# Side-chain swaps in a minibinder against the sulfurtransferase GlpE

This site on the thiosulfate sulfurtransferase GlpE from Lactobacillales is mostly polar, with arginines and lysines lying close to glutamates. A binder has to displace water from these groups and compensate with contacts of its own, on a surface that carries both kinds of charge.

Target sequence: MKKINHKDINDQQLVDVRTQHEYQAGHLKNALNLNPGNFKKYATYYLDVNQPVIFIVGSEEESHLEELSESADALGFTQNNGYLLIEEVPKENLKTTETIPAEDFLNKTDDFILLDVRHPDEITRPAPEKNLVNIPFENLVNDYQSLDTSKQIFTLCGSGNRSTAAASFLESKGFNPKVIEGGMKAIQEIGK

Starting binder, 81 residues: SLTLKEKATYVYYVLSLPKPDTEEGDDLIDDIQNIIAKPGWDKNPELRKKLREKMEKIFEEIKDGLSEETVQRIKNILNEL

In silico complex, binder last:
């Protein structure tokens, strides 16, 4: 894959393959956060295989670009893909993802949307029922327009990886979502 | 040659691709991410042991779907932890 400078980004699809915590702490605008497993599973729902992808990586991930390239090829993303080192992007060009501690979320009494992006078949720890909307992450790309834009959206999954992916997508559509820190794992621990 | 941190990131990367689609699998991946994110984890014997244990648990579930080369590379890295 060709190394790309952030100033040379044009119409390419931006995929940030770093961890949820690294993405939340600083990312490029319009970049989807899809860690390697989520990229394999969800990329074809969210991305056009006929258009180039720029993979956003840190120095820890740079040594694994071959594996990433093979994964992209297997999914059909064969159109002049590139990569970019996040450490080379000036901090003023980075955005952050807002998060909320699970305890603070559970104490909220106002009007909001709790967006659970887990598939119903995987749920063993039921989400809180207040203002719950369940849209599996594979469907959110098509169903996000049903979300009331006047309400604060809190994204939820099991541990935060897909809820950060959902937040990255929603941000690209002009929403300002907040990720519930630690997902249902954290919510369940507080409840006992 | 890769550092221990780069090797651990490789194992995390490979294990997250075929991870079990269960809440337990998600929890194990999250635990691995949290250990790797801690500064100095590679100098802390307790964190290295926890990381190895979490990675071995996922690896045993998914290794039959990996190439022999990949299985051996992961085994070597886990033994280094």
């Amino acid at each position: 894959m060709k190394k790309i400078n952030h100033k040379d980004i044009n119409d390419q699809q931006l995929v940030d393959v770093r961890t949820q915590h690294e993405y939340q702490a600083g990312h490029l605008k319009n970049a989807l956060n899809l860690n390697p497993g989520n990229f394999k599973k969800y990329a074809t729902y969210y991305l056009d295989v006929n258009q180039p992808v720029i993979f956003i990586v840190g120095s820890e991930e740079e040594s694994h670009l071959e594996e990433l390239s093979e994964s992209a090829d297997a999914l059909g993303f064969t159109q002049n893909n590139g990569y970019l080192l996040i450490e080379e992007v000036p901090k003023e060009n980075l955005k952050t993802t807002e998060t909320i501690p699970a305890e603070d979320f559970l104490n909220k009494t106002d009007d909001f949307i709790l967006l659970d992006v887990r598939h119903p078949d995987e749920i063993t720890r039921p989400a809180p029922e207040k203002n719950l909307v369940n849209i599996p992450f594979e469907n959110l790309v098509n169903d996000y327009q049903s979300l009331d834009t006047s309400k604060q959206i809190f994204t939820l999954c099991g541990s935060g990886n897909r809820s950060t992916a959902a937040a990255s997508f929603l941000e690209s559509k002009g929403f300002n979502p907040k990720v519930i820190e630690g997902g249902m794992k954290a919510i369940q621990e507080i409840g006992k | 040659s890769l550092t221990l941190k780069e090797k651990a990131t490789y194992v995390y990367y490979v294990l997250s691709l075929p991870k079990p689609d269960t809440e337990e699998g998600d929890d194990l991946i999250d635990d691995i991410q949290n250990i790797i994110a801690k500064p100095g984890w590679d100098k802390n014997p307790e964190l290295r042991k926890k990381l190895r244990e979490k990675m071995e648990k996922i690896f045993e579930e998914i290794k039959d779907g990996l190439s022999e080369e990949t299985v051996q590379r992961i085994k070597n890295i886990l033994n280094e932890l």

All structures and binding outcomes here are computed rather than measured. Each round makes one or two swaps in the reference, the best design so far, and only a variant that ranks higher is carried forward. Swaps always name binder residues.

## Round 1: Y10->Q and D21->H

Binder Y10, in helix 1, rests against target H64 and shares a backbone hydrogen bond with it. Binder D21, in the following loop, forms a salt bridge with target K41 near the like charge of target E122.

The variant ranks lower. It has no reliable pose, so its contacts are unknown. Losing either the aromatic ring or the negative charge could be responsible.

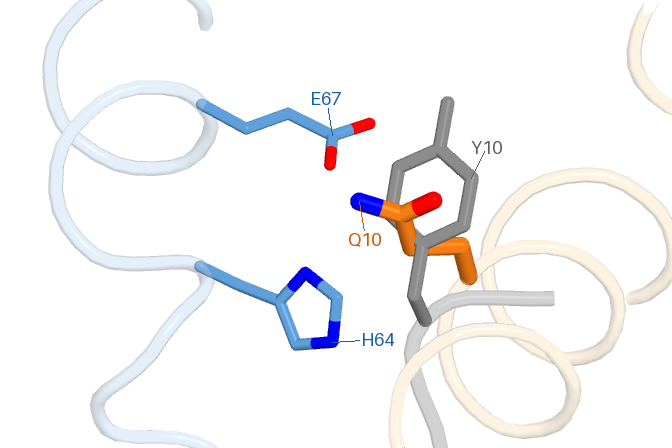
Y10->Q beside target H64 and E67, with the old side chain gray, the new one orange and target residues blue. Each close-up shows one of several predicted models, with close polar atoms joined by dashes; the text goes by what most predictions agree on, which may be fewer bonds.

## Round 2: Y12->D and I29->L

Binder Y12 in helix 1 only grazes target T19 and N35, as binder I29 in helix 2 does target N161.

Computed binding goes down, and the binder's placement becomes uncertain. Such faint contacts hardly explain the loss. Aspartate favors helices poorly and may unsettle helix 1, but neither swap is tested alone.

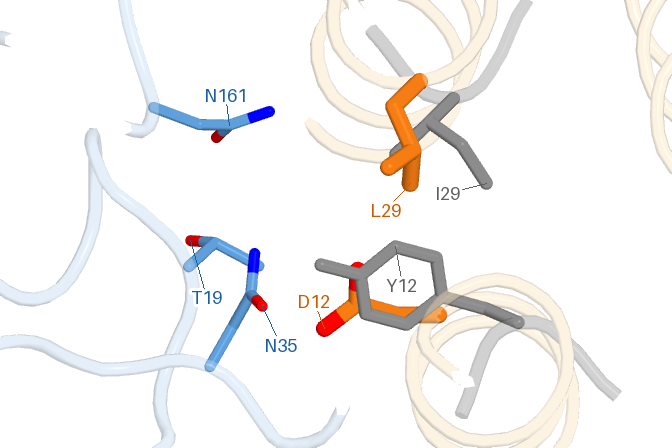
Y12->D and I29->L with target T19, N35 and N161.

## Round 3: D21->L

This swap changes only the binder's loop aspartate, which pairs with target K41 and lies near target E122.

Predicted affinity decreases, and no dependable pose emerges. As with histidine here, the negative charge is gone, suggesting that attraction to K41 outweighs any repulsion from E122.

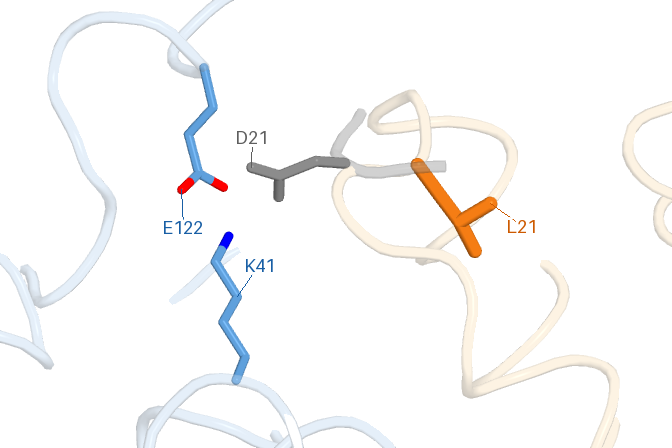
D21->L with target K41 and E122.

## Round 4: L17->H and D27->E

Binder L17, late in helix 1, lies against target P36 and K40. Binder D27 in helix 2 forms a salt bridge with target R125 and touches target K185.

The result is a predicted loss, with the binding geometry unresolved. Histidine may be too polar for the proline ring and the lysine's hydrocarbon stem, or glutamate too long for the bridge.

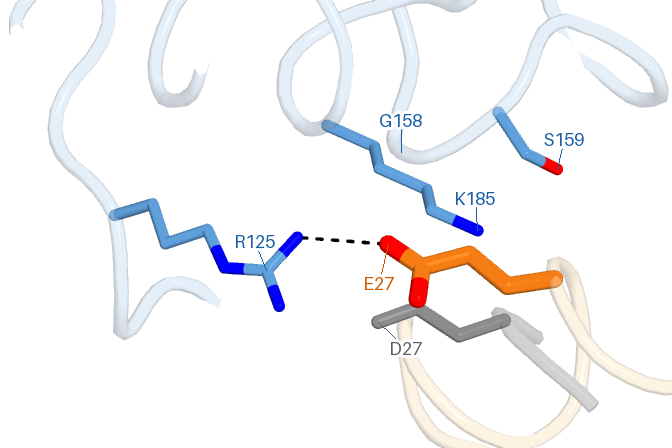
D27->E with target R125, G158, S159 and K185.

## Round 5: E6->H and Y13->F

In binder helix 1, E6 shares a backbone hydrogen bond with target H64, and Y13 sits against target P36.

Computed binding is about unchanged, so neither swap is kept. The histidine meets target E60, while the phenylalanine retains P36 and adds H64. The tyrosine hydroxyl appears dispensable, unless the two swaps offset each other.

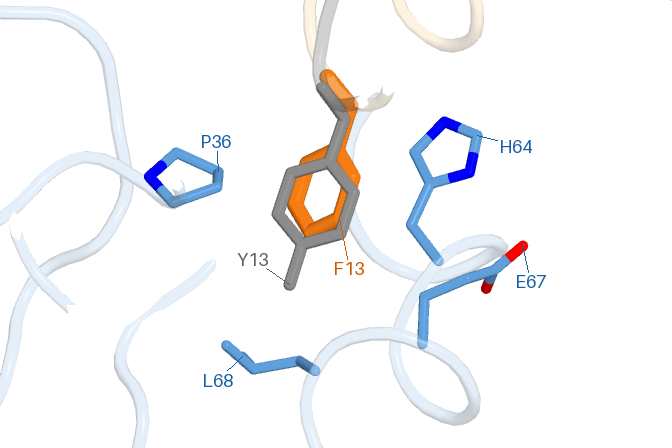
Y13->F with target P36, H64, E67 and L68.

## Round 6: D31->E

Binder D31 in helix 2 forms a salt bridge with target K185, and the swap lengthens it by a methylene group.

This variant is inferior by the score and cannot be placed with confidence. Because the charge is conserved, the likely cause is the longer reach or greater flexibility of glutamate.

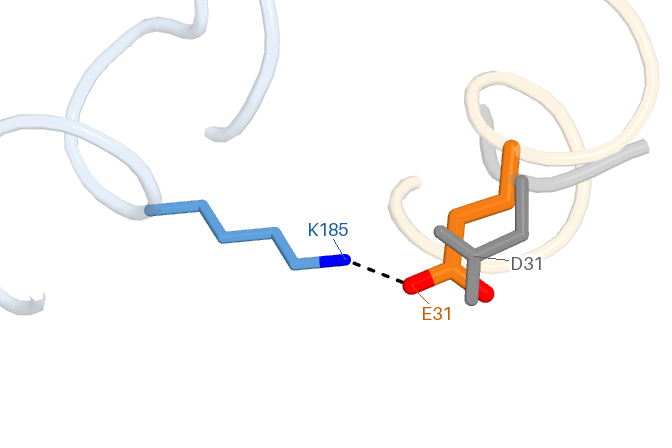
D31->E with target K185.

## Round 7: D26->E and D30->A

In binder helix 2, D26 pairs with target R162 close to the like charge of target E122, and D30 presses against target S159.

Predicted affinity increases greatly, and the variant becomes the reference. E26 keeps the same charged neighbors, while A30 only brushes S159. Elsewhere, binder Y12 settles onto target T19, and binder Q33 gains a hydrogen bond to target Q20. Alanine may spare the cost of desolvating an unpaired carboxylate, and both new residues favor a helix more than aspartate does, though their contributions cannot be separated.

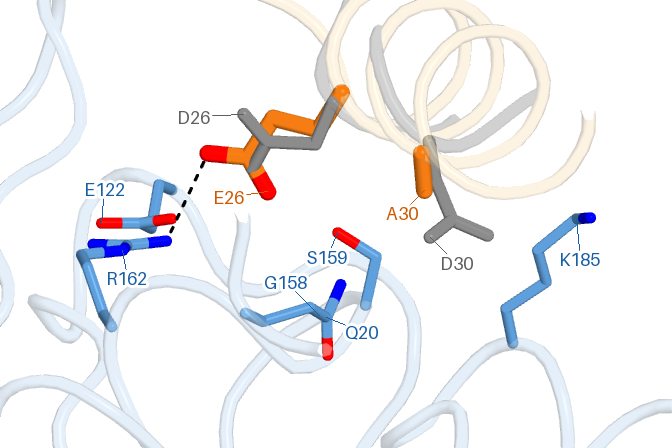
D26->E and D30->A with target Q20, E122, G158, S159, R162 and K185.

## Round 8: Y13->L

In the new reference, Y13 of binder helix 1 contacts target P36 and L68.

The leucine variant ranks lower. L13 makes no consistent contact with the target, and binder Y12 loses its packing against target T19. Leucine's shape seems to fit this patch poorly despite being nonpolar.

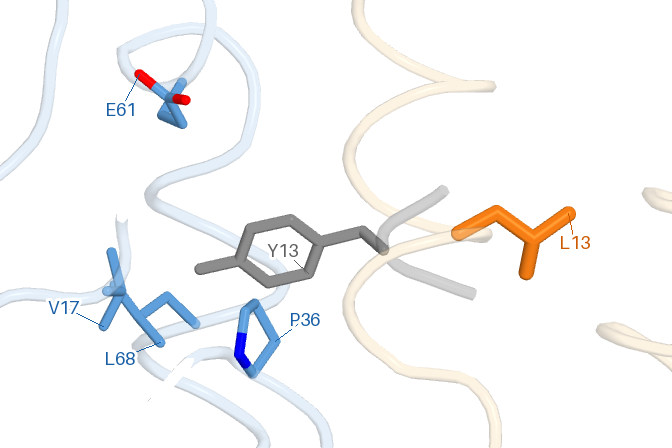
Y13->L with target V17, P36, E61 and L68.

## Round 9: K19->D and D27->V

Binder K19, in the loop, leans on target K41 near the like charge of target R162. Binder D27 in helix 2 still pairs with target R125 and touches target K185.

Computed binding goes down sharply, leaving no trustworthy pose. Valine cannot form the R125 bridge, a plausible cause, but the charge reversal in the loop may also contribute.

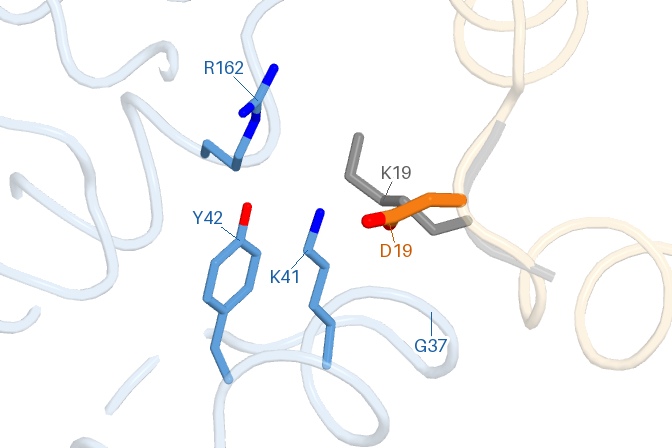
K19->D, laid onto the earlier design's pose, with target G37, K41, Y42 and R162.

## Round 10: Y13->I and E61->K

Binder Y13 in helix 1 rests on target P36 and L68. The binder's own E61, in helix 3, has no persistent target contact.

A large predicted gain follows, and both swaps enter the reference. I13 fits against target P36 and H64, while K61 also lacks a steady partner. Binder K5 now meets target E60, and binder E6 touches and hydrogen-bonds to target S63, although binder R73 loses its salt bridge with target E67. Isoleucine branches nearer the backbone than leucine and may seat helix 1 better. An indirect effect of the charge reversal remains possible.

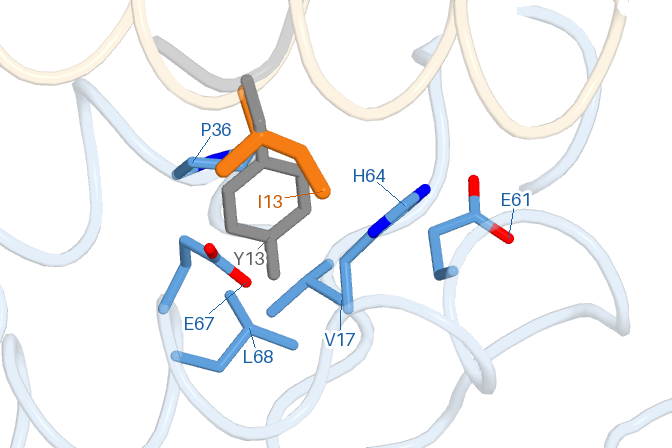
Y13->I with target V17, P36, E61, H64, E67 and L68.

## Round 11: E23->S and Q33->L

In binder helix 2, E23 forms salt bridges with target R118 and R125, and hydrogen bonds to target T124 and the backbone there. Binder Q33, farther along, touches target T19 and hydrogen-bonds to target Q20 and N161.

The variant is far inferior by the score, and its pose is uncertain. Serine is short and uncharged, and leucine's side chain cannot hydrogen-bond, so the helix probably loses polar anchoring at both ends.

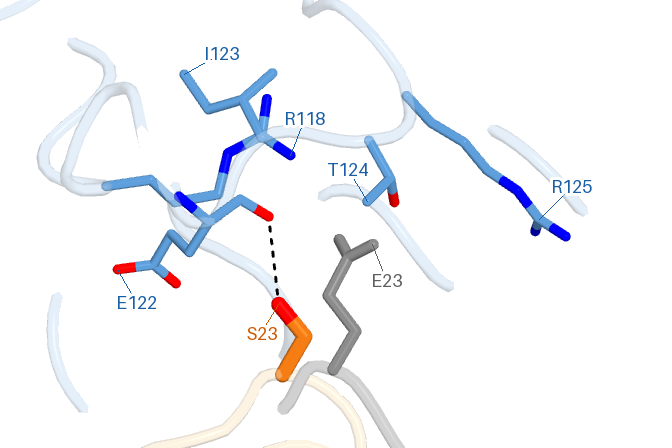
E23->S with target R118, E122, I123, T124 and R125.

## Round 12: I29->L and A30->V

Both positions in binder helix 2 make only glancing contact, I29 with target N161 and A30 with target Q20 and S159.

Predicted affinity decreases. L29 has no regular target contact, while V30 presses on S159. Binder S16 and L17 gain contacts with target G37 and K40, respectively, but binder K19 leaves G37. Hydrogen bonds also disappear between binder E26 and target S159 and between binder Q33 and target Q20. Valine's bulk may displace helix 2, though L29, present in round 2 as well, could be at fault.

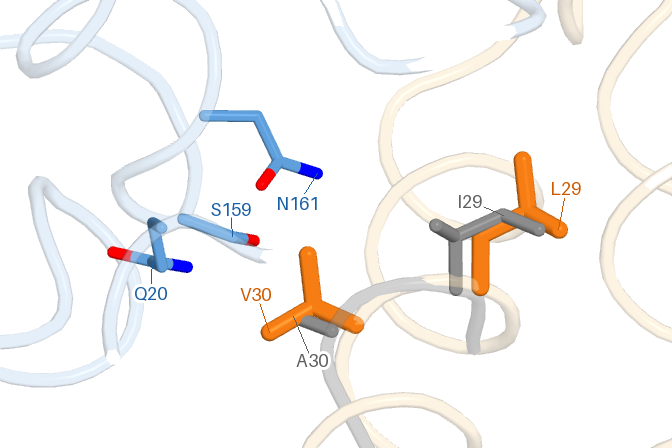
A30->V and I29->L with target Q20, S159 and N161.

## Round 13: P18->N

Binder P18 ends helix 1 and scarcely reaches target K40.

Computed binding goes up, and N18 joins the reference. Its own contact with K40 is just as faint, but its neighbors' contacts change. Binder I13 reaches target E67, and binder S16 lies against target P36 and hydrogen-bonds to the backbone of target G37. Binder K19 withdraws from target G37, K41 and the like-charged R162. Removing proline's backbone constraint probably lets the helix end and loop settle more favorably.

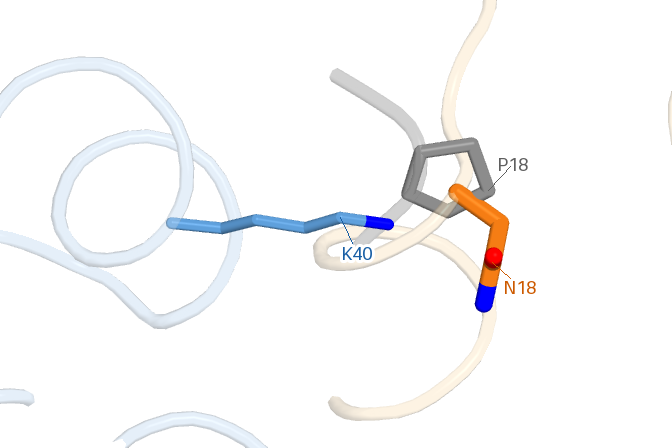
P18->N with target K40.

## Round 14: E6->W and L17->F

In binder helix 1, E6 touches target E60 and S63, with a hydrogen bond to S63 and a backbone one to target H64. Binder L17 sits on target P36 and K40, with a backbone hydrogen bond to the latter.

The predicted loss is large. W6 keeps the old contacts except the S63 hydrogen bond, and F17 adds target E67, L68 and S71. Meanwhile, binder Y10 and I13 lose their packing against E67. Either larger ring may disturb the seating of helix 1, so wider contact at one position need not improve the interface.

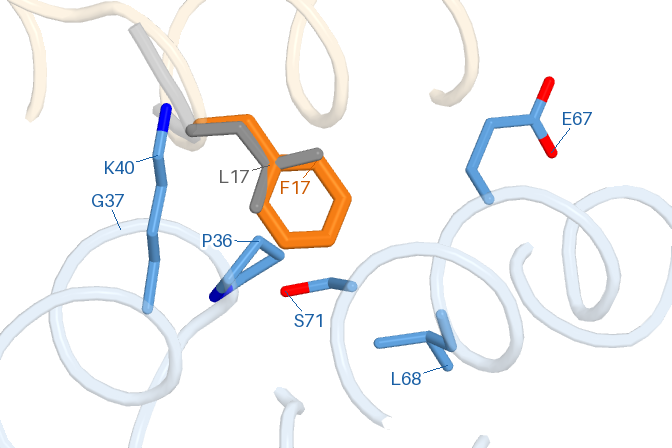
L17->F with target P36, G37, K40, E67, L68 and S71.

## Round 15: E26->N and Q33->Y

In binder helix 2, E26 bridges to target R162 near target E122 and shares a backbone hydrogen bond with target S159. Binder Q33 rests on target T19 and hydrogen-bonds to target Q20 and N161.

The variant ranks far lower. N26 merely skims the old partners, and Y33 lies against T19, Q20 and N161 but hydrogen-bonds only to Q20. Packing is also lost between binder S16 and target P36 and between binder D27 and target K185. The missing salt bridge, the bulky ring or both probably account for the drop.

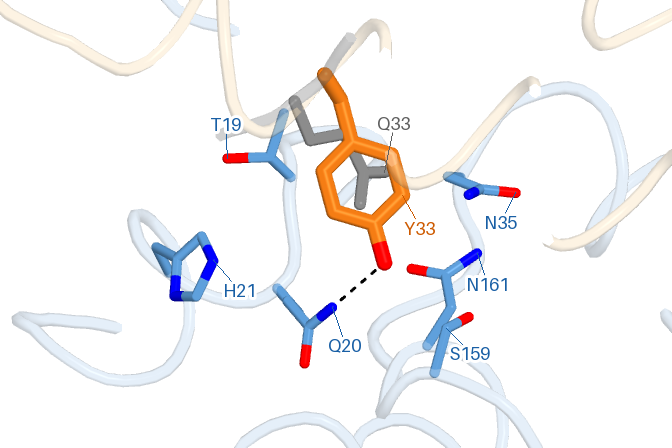
Q33->Y with target T19, Q20, H21, N35, S159 and N161.

## Round 16: E6->T

Binder E6 in helix 1 contacts target E60, hydrogen-bonds to target S63 and shares a backbone hydrogen bond with target H64.

Predicted affinity holds about level, and the reference keeps E6. Threonine gives up S63 but hydrogen-bonds to E60, nestles against H64 and retains the backbone bond there. One set of polar contacts apparently substitutes for another.

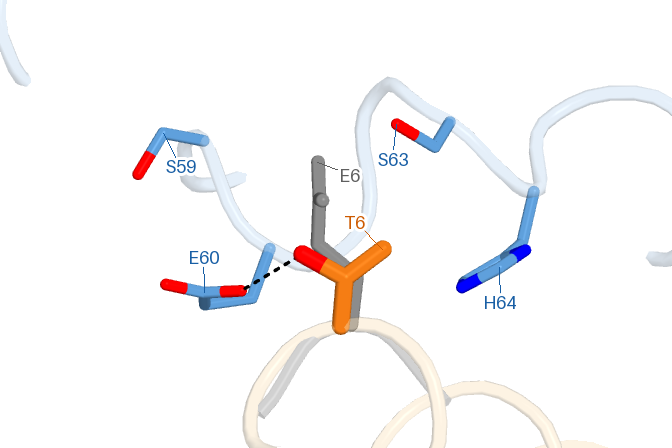
E6->T with target S59, E60, S63 and H64.

## The design with Y13->I, P18->N, D26->E, D30->A and E61->K

The best design overall is the variant from round 13. It ranks far higher than the start, and its interface is predicted with confidence.

Final sequence: SLTLKEKATYVYIVLSLNKPDTEEGEDLIADIQNIIAKPGWDKNPELRKKLREKMEKIFEKIKDGLSEETVQRIKNILNEL

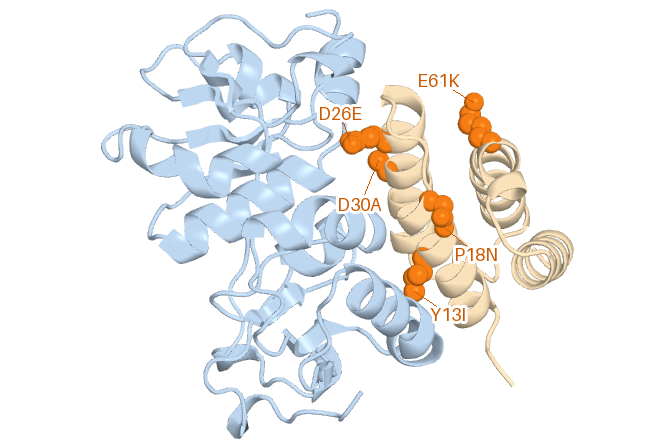
The whole final complex, with the target pale blue, the binder pale orange and side chains that differ from the start as orange spheres.

## What this target wants from a binder

The predictions favor acidic side chains facing the target's basic ones: binder D21 at target K41, E23 and D27 at target R125, E26 at target R162, and D31 at target K185. Every variant that removes one of these charges ranks lower, although only position 21 is neutralized alone. Length counts too, with aspartate preferred to glutamate at 31 and possibly at 27. Nearby, the favored design uses amides for hydrogen bonds, binder Q33 to target Q20 and N161 and binder N34 to target H21, and keeps binder position 30 small and uncharged opposite target S159.

Along binder helix 1, the predictions favor nonpolar side chains of a particular shape: Y10 against target H64, I13 against target P36 and H64, and L17 against target P36 and K40. Binder position 6 tolerates several polar residues, and asparagine is preferred to proline at 18. Leucine at 13 is best avoided. On the weaker evidence of paired swaps, so are tryptophan at 6, histidine or phenylalanine at 17, leucine at 29, valine at 30, and leucine or tyrosine at 33.